The target is bacterial phosphoribosyl-ATP pyrophosphatase.

Target sequence: MLSDLYEEIKLRKTQPKEGSYTNYLFEKGLDKILKKVGEETTEVVIAAKNNNEELISEITDLTYHLLVLLAEKDIPLEDIKQELQSREGKLSKTSDRKEINDL

Starting minibinder sequence: GPPPPRPPRRAPASDADADAADAADFRWRKDRYERALRRYGRGSPLIRRILLGGLRFPIRARLADPAQRRRPDVRRTIREARRILRIFSAQ

Computed backbone of the complex, before any changes:
């Protein structure tokens, strides 16, 4: 699913489509895409405090714009996968559970 | 409650439509930051700090864009956002 979405996003870069929001983002360029990523990141924080339905929506929006950023920079999605795989044993060494004591 | 529905994802028909959409998006975000700060900002200093930083970002983005910064509706949104920053930065 994410791989299919990423391929569709890349198609808008090489095969522009009238009315496409993705094509519009590529036409505006890196700074516009970075603006969207920054704005959507803070929406995730708000949504997480609100409810799970909002959170899913905002994470979906952020994920989409992160994929647009990858495509803008010509970074294959496989590179992200490989980086995550390289960290797999290391990521499991630290507790990620949120506790009251963390504060 | 749930946030207002996001606008449909389409390319704007013109530069004027793009500028109007960006101004509306900024107002929508300012309202969301304000509600979140009022609801969560007094009870969590960490969340307050994150939301204040997050609100400064769209302000600066519009100030850096001449087409946005000259719009009366954007200037009004900036004034309202700066008032929010003052109120919650003093907490």
């Amino acid at each position: 699913m994410l791989s299919d979405l990423y391929e569709e996003i890349k198609l808008r870069k090489t095969q522009p489509k009238e009315g496409s929001y993705t094509n519009y983002l590529f036409e505006k360029g890196l700074d516009k895409i970075l603006k969207k990523v920054g704005e959507e990141t803070t929406e995730v924080v708000i949504a997480a405090k609100n409810n799970n339905e909002e959170l899913i929506s905002e994470i979906t929006d952020l994920t989409y714009h992160l994929l647009v950023l990858l495509a803008e920079k010509d970074i294959p999605l496989e590179d992200i996968k490989q980086e995550l795989q390289s960290r797999e044993g290391k990521l499991s060494k630290t507790s990620d559970r949120k506790e009251i004591n963390d504060l | 409650g749930p946030p207002p529905p996001r606008p449909p994802r389409r390319a704007p028909a013109s530069d004027a439509d793009a500028d109007a959409a960006d101004a509306a998006d900024f107002r929508w975000r300012k309202d969301r930051y304000e509600r979140a700060l009022r609801r969560y900002g007094r009870g969590s200093p960490l969340i307050r700090r994150i939301l204040l930083g997050g609100l400064r970002f769209p302000i600066r983005a519009r100030l850096a864009d001449p087409a946005q910064r000259r719009r009366p509706d954007v200037r009004r949104t900036i004034r309202e956002a700066r008032r929010i920053l003052r109120i919650f930065s003093a907490q």

Every structure and binding effect described here is a computed prediction, and none has been measured.

## Positions 6 and 62

Does R6Q/R62N compromise recognition of the target? No, predicted recognition is essentially unaffected. In the binder's opening loop, R6 forms salt bridges with target E40, E58 and D61, whereas Q6 only hydrogen-bonds to E58. In helix 2, N62 gives up a salt bridge to target E39 but removes a positive charge beside target K35, which may offset the loss. The starting sequence remains the working design.

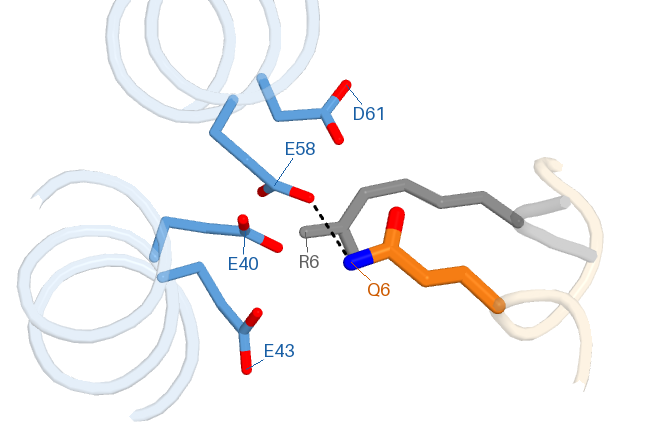
R6Q near target E40, E43, E58 and D61, with the old side chain in gray, the new one in orange and target residues in blue. Here and below, any dashes link polar atoms that lie close in one sampled model; the text follows the consensus of the predictions, so the two can differ.

## Positions 10 and 62

Is the binder weaker or stronger with R10F/R62Y? Neither, by prediction. Loop position 10 only grazes target Y21 with either side chain. Y62 loses both the attraction to target E39 and the like-charge pairing with target K35. Neither new ring finds a surface to settle on, and the working design stands.

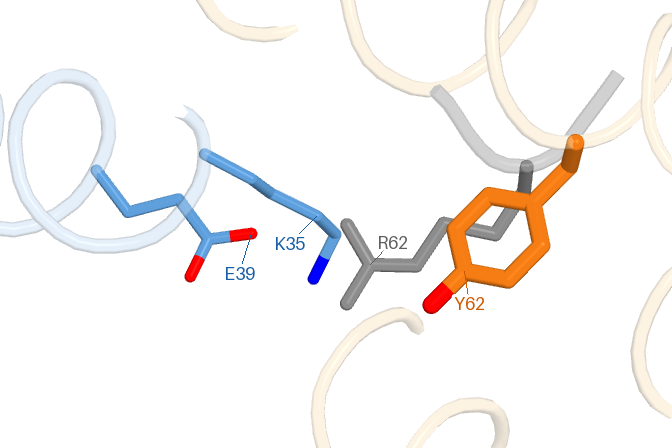
R62Y with target K35 and E39.

## Positions 3 and 62

Does the P3L/R62N design improve binding? No; modelled binding is neither better nor worse, and the edits are dropped. In the loop, L3 loses proline's faint contact with target E54. N62 again forgoes the bridge to target E39, suggesting that R62, caught between opposite charges, contributes little overall.

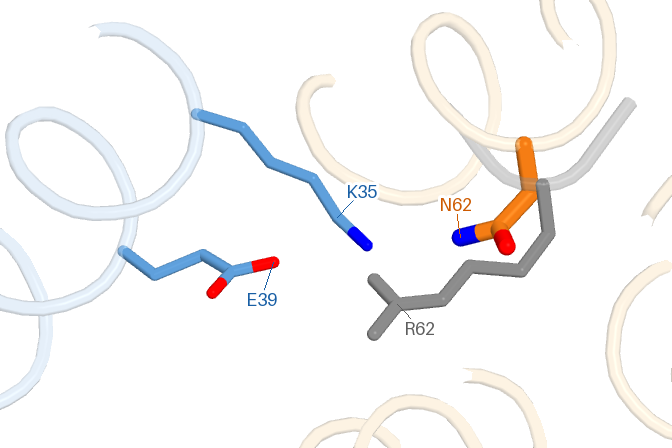
R62N with target K35 and E39.

## Positions 6 and 22

How would R6E/D22E change the interaction with the target? It is predicted to weaken it, so neither edit is kept. E22 in helix 1 preserves aspartate's salt bridge to target K35, but E6 loses arginine's hold on target E40, E58 and D61. Since neutral glutamine is tolerated at position 6, repulsion from this acidic patch is a plausible cause, though the longer side chain at 22 may also matter.

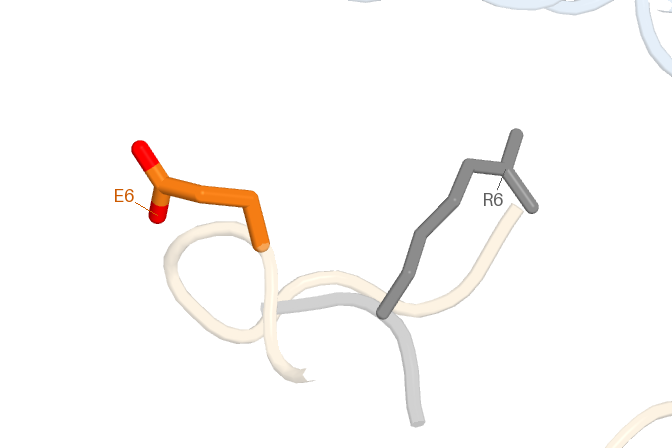
R6E, with the old binder laid onto the new pose and no target residue near enough to draw.

## Positions 5 and 33

Should P5R/Y33H go into the affinity-maturation round? Yes; it gives a large boost to predicted binding and becomes the working design. Loop position 5 has no stable contact before or after. In helix 1, Y33 hydrogen-bonds to target T42 and rests against T42 and I46, while the smaller H33 keeps only the I46 contact in this model. These contacts do not explain the gain, and neither edit can be credited alone.

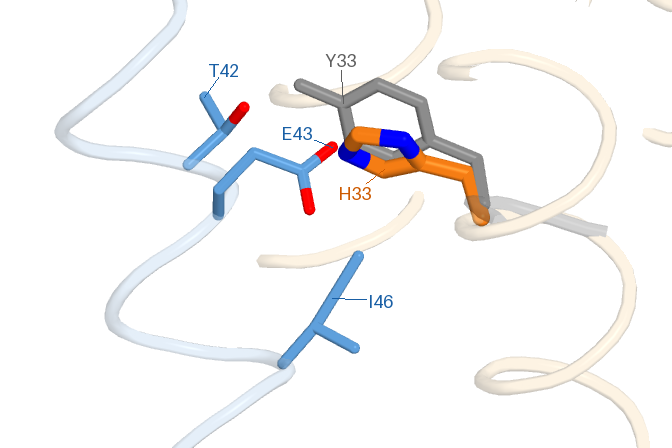
Y33H with target T42, E43 and I46.

## Positions 29 and 39

Does R29Q/R39E compromise recognition? Yes, predicted recognition suffers badly, and the pair is discarded. From helix 1, R29 forms salt bridges with target E39, E40 and E43. Q29 still lies against target E39 and hydrogen-bonds to it, but cannot balance the cluster's charge. That loss is the likelier cause, since binder R39 only brushes target N50 before its edit, although reversing its charge could add to the damage.

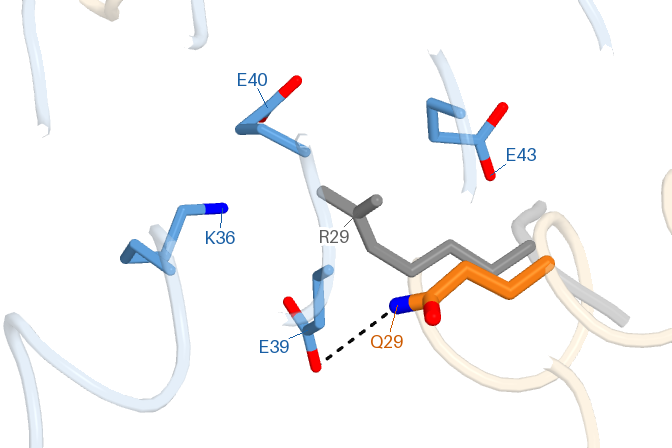
R29Q with target K36, E39, E40 and E43.

## Positions 32 and 56

Is the binder weaker or stronger with R32N/R56Q? Stronger, by prediction, and both edits join the working design. N32 in helix 1 trades salt bridges with target E43 and E54 for a hydrogen bond to E43, while staying against target I46. Binder R29 now also leans on target E43, so the shorter, neutral neighbor may give it room. Position 56 in helix 2 makes no lasting contact either way, and its share is unknown.

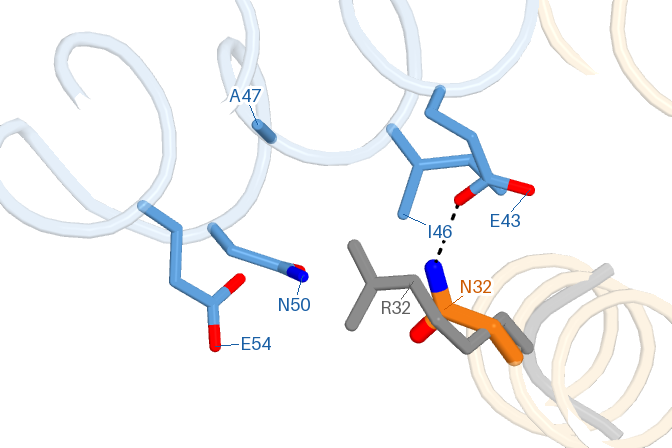
R32N with target E43, I46, A47, N50 and E54.

## Positions 9 and 58

Does the R9A/P58N design represent an improvement in binding? Yes, a predicted improvement, and both edits are carried forward. In the loop, A9 loses arginine's salt bridge to target D61 and most of its contact with target Y21. N58 in helix 2 only skims target E39, as proline does, and binder D22 now sits near that same negative charge. Nothing in these contacts accounts for the gain.

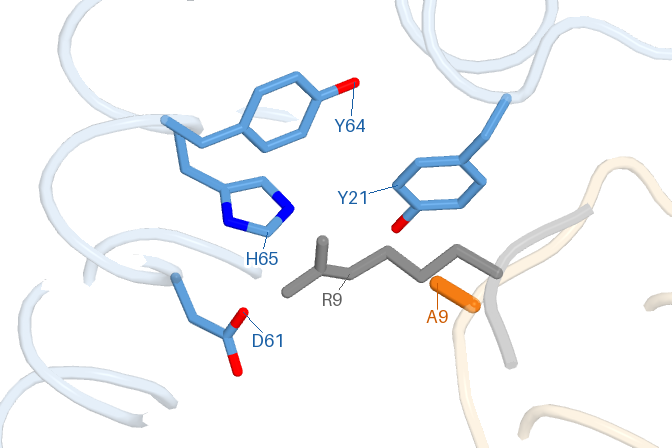
R9A with target Y21, D61, Y64 and H65.

## Positions 32 and 33

How would N32D/H33Y change the interaction? It would be expected to weaken it, so the working design keeps N32 and H33. D32 replaces a hydrogen bond to target E43 with a like charge beside it, and binder R29 stops leaning on that glutamate. H33, which hydrogen-bonds to target T42 in the current working design, gives way to a tyrosine that touches T42 and I46 without that bond. Either change could be responsible.

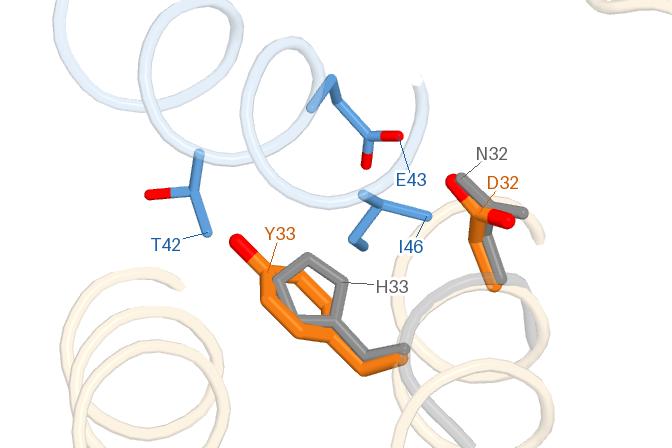
N32D and H33Y with target T42, E43 and I46.

## Positions 54 and 57

Should G54S/F57R go into affinity maturation? No; it seems to undermine modelled binding severely. In helix 2, S54 gains a hydrogen bond to target T42, but binder H33 loses its own, and binder I50 comes away from target V45. F57 lies against target G38 and E39, whereas R57 finds no stable partner. Glycine leaves a flat patch on the target helix that probably suits a ring, though crowding by the serine may contribute too.

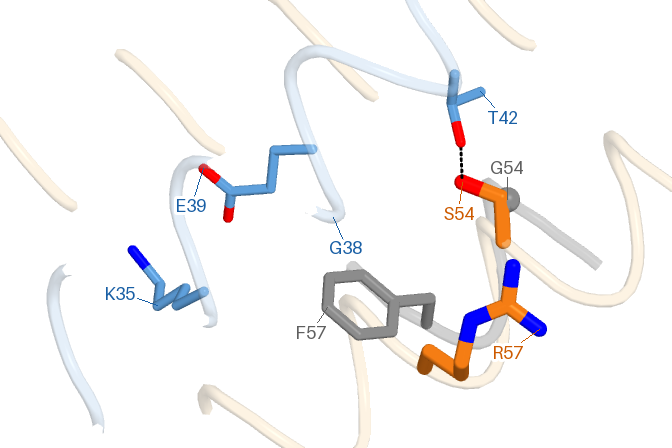
G54S and F57R with target K35, G38, E39 and T42.

## Positions 50 and 57

Does I50K/F57L compromise recognition of the target? Yes, computed recognition is heavily compromised, and both helix 2 edits are set aside. K50 abandons isoleucine's hydrophobic contact with target V45 and merely grazes target T42. L57 reaches target G38 but no longer covers E39. A charge at a nonpolar contact and the loss of a broad ring are both plausible costs.

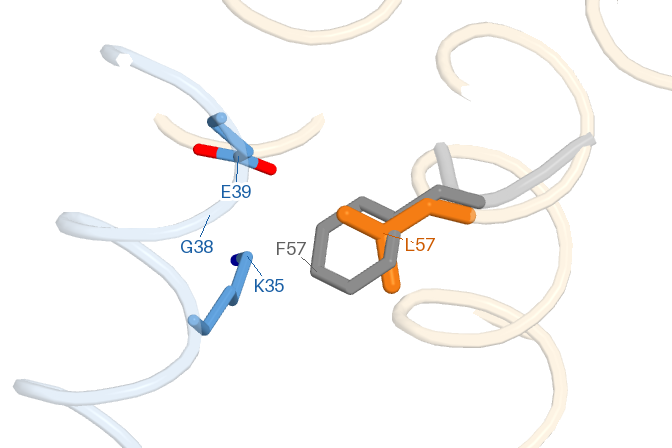
F57L with target K35, G38 and E39.

## Positions 6 and 22 again

Is the binder weaker or stronger with R6N/D22Y? Much weaker, by prediction, leaving the working design unchanged. R6 has no stable contact by this stage, and N6 picks one up with target T60. Y22 replaces the like-charge pairing with target E39 by a hydrogen bond, but sacrifices the salt bridge to target K35. That bridge may be worth more than the new contacts, or the ring may be too bulky here.

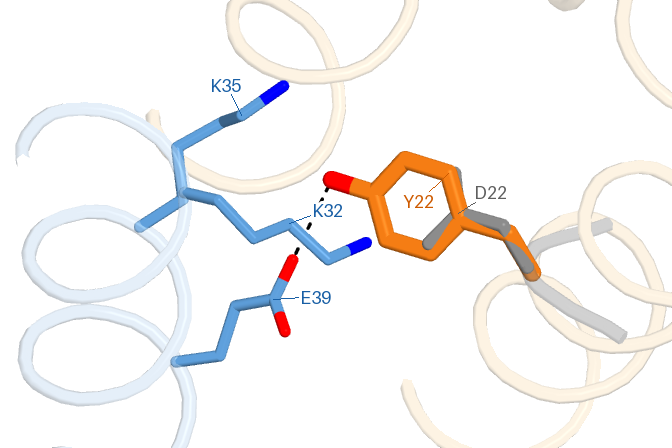
D22Y with target K32, K35 and E39.

## Positions 22 and 61

Does the D22V/A61F design improve binding? No, it is a large predicted regression and is not kept. V22 cannot form the salt bridge and only brushes target K32 and K35. In helix 2, F61 rests on target K35 just as alanine does, adding bulk without a new partner, and binder H33 loses its hydrogen bond to target T42. The result again suggests that position 22 needs its negative charge, although that edit is not isolated.

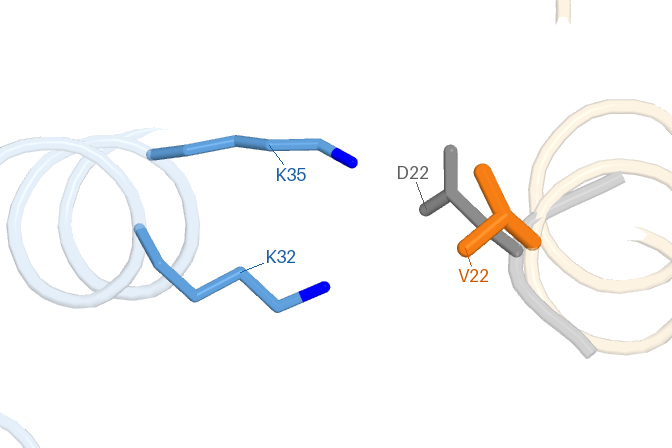
D22V with target K32 and K35.

## Positions 3 and 6

How would P3L/R6M change the interaction? The prediction is that it likely wouldn't, and the working design stays. Neither P3 nor L3 engages the target, and M6 makes only glancing contact with target S57 and D61 where R6 has no firm partner. This end of the loop appears to carry little of the interface.

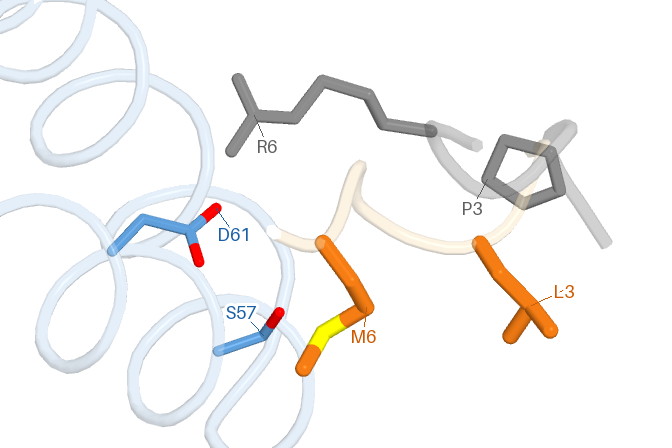
P3L and R6M with target S57 and D61, the old binder laid onto the new pose.

## Positions 3 and 51

Should P3V/L51M go into the affinity-maturation round? It is optional; predicted binding seems unaffected, and the edits are not adopted. V3 adds only a faint touch on target E54. In helix 2, M51 keeps leucine's contact with target I46 and extends to V45, so another flexible hydrophobic side chain appears to fit without a clear benefit.

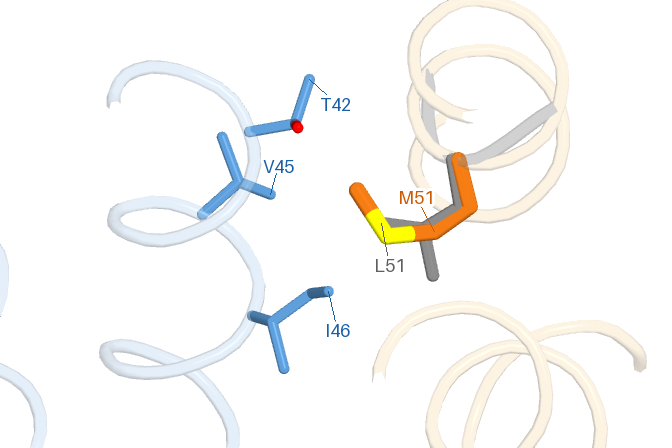
L51M with target T42, V45 and I46.

## Positions 9 and 36

Does A9P/A36E compromise recognition? Yes, predicted recognition falls sharply, and the pair is rejected. In the loop, P9 sits more closely against target Y21 and gains a backbone hydrogen bond to it. E36 in helix 1 still meets target I46, but puts a carboxylate against that nonpolar side chain, and nearby binder Y40 loses its hydrogen bond to target N50. The larger, charged residue is the likelier cause, though proline may also constrain the loop unfavorably.

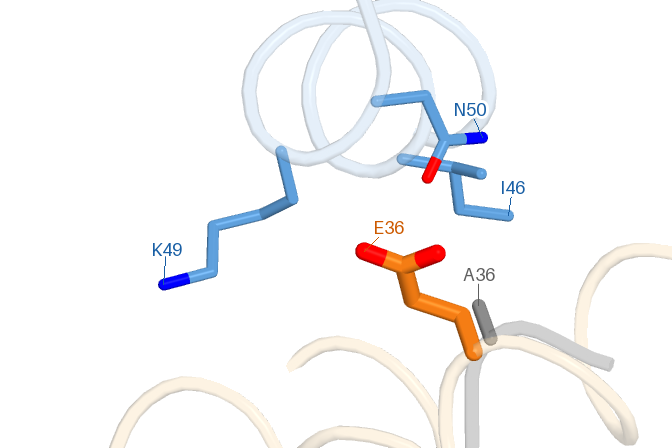
A36E with target I46, K49 and N50.

## What does this target want from a binder?

The best design overall carries P5R/R9A/R32N/Y33H/R56Q/P58N. It is predicted to bind far better than the starting design, and its interface is modelled with confidence.

Final sequence: GPPPRRPPARAPASDADADAADAADFRWRKDNHERALRRYGRGSPLIRRILLGGLQFNIRARLADPAQRRRPDVRRTIREARRILRIFSAQ

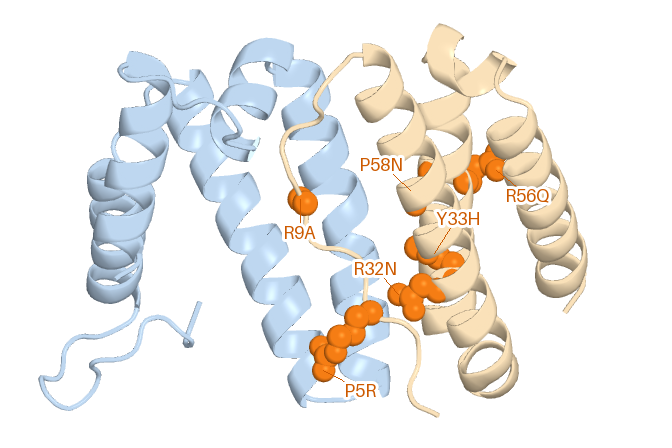
The final complex, with the target in pale blue, the binder in pale orange and side chains that differ from the start as orange spheres.

The predictions favor a binder whose helices match the changing chemistry along the target helix from K35 to N50. At the charged end, they favor aspartate at binder position 22 for target K35 and arginine at 29 for target E39, E40 and E43. In the middle, they favor neutral hydrogen-bonding side chains, with N32 facing target E43 and H33 facing target T42, alongside the ring of F57 over target G38 and E39. Target V45 and I46 appear best served by nonpolar partners: I50, leucine or methionine at 51, and a small alanine at 36. Binder Y40 completes the modelled interface with hydrogen bonds to the backbone of target K49 and to target N50.

Designs fare worse in prediction when they remove the charge at 22 or 29, place an acid at 6 or 32 near the target's own acids, put a charge at 36 or 50, or give up the ring at 57. Binder positions 3, 10 and 62 appear tolerant. Because every design changes a pair of residues, these preferences are inferences, and added contacts alone are a poor guide to predicted binding.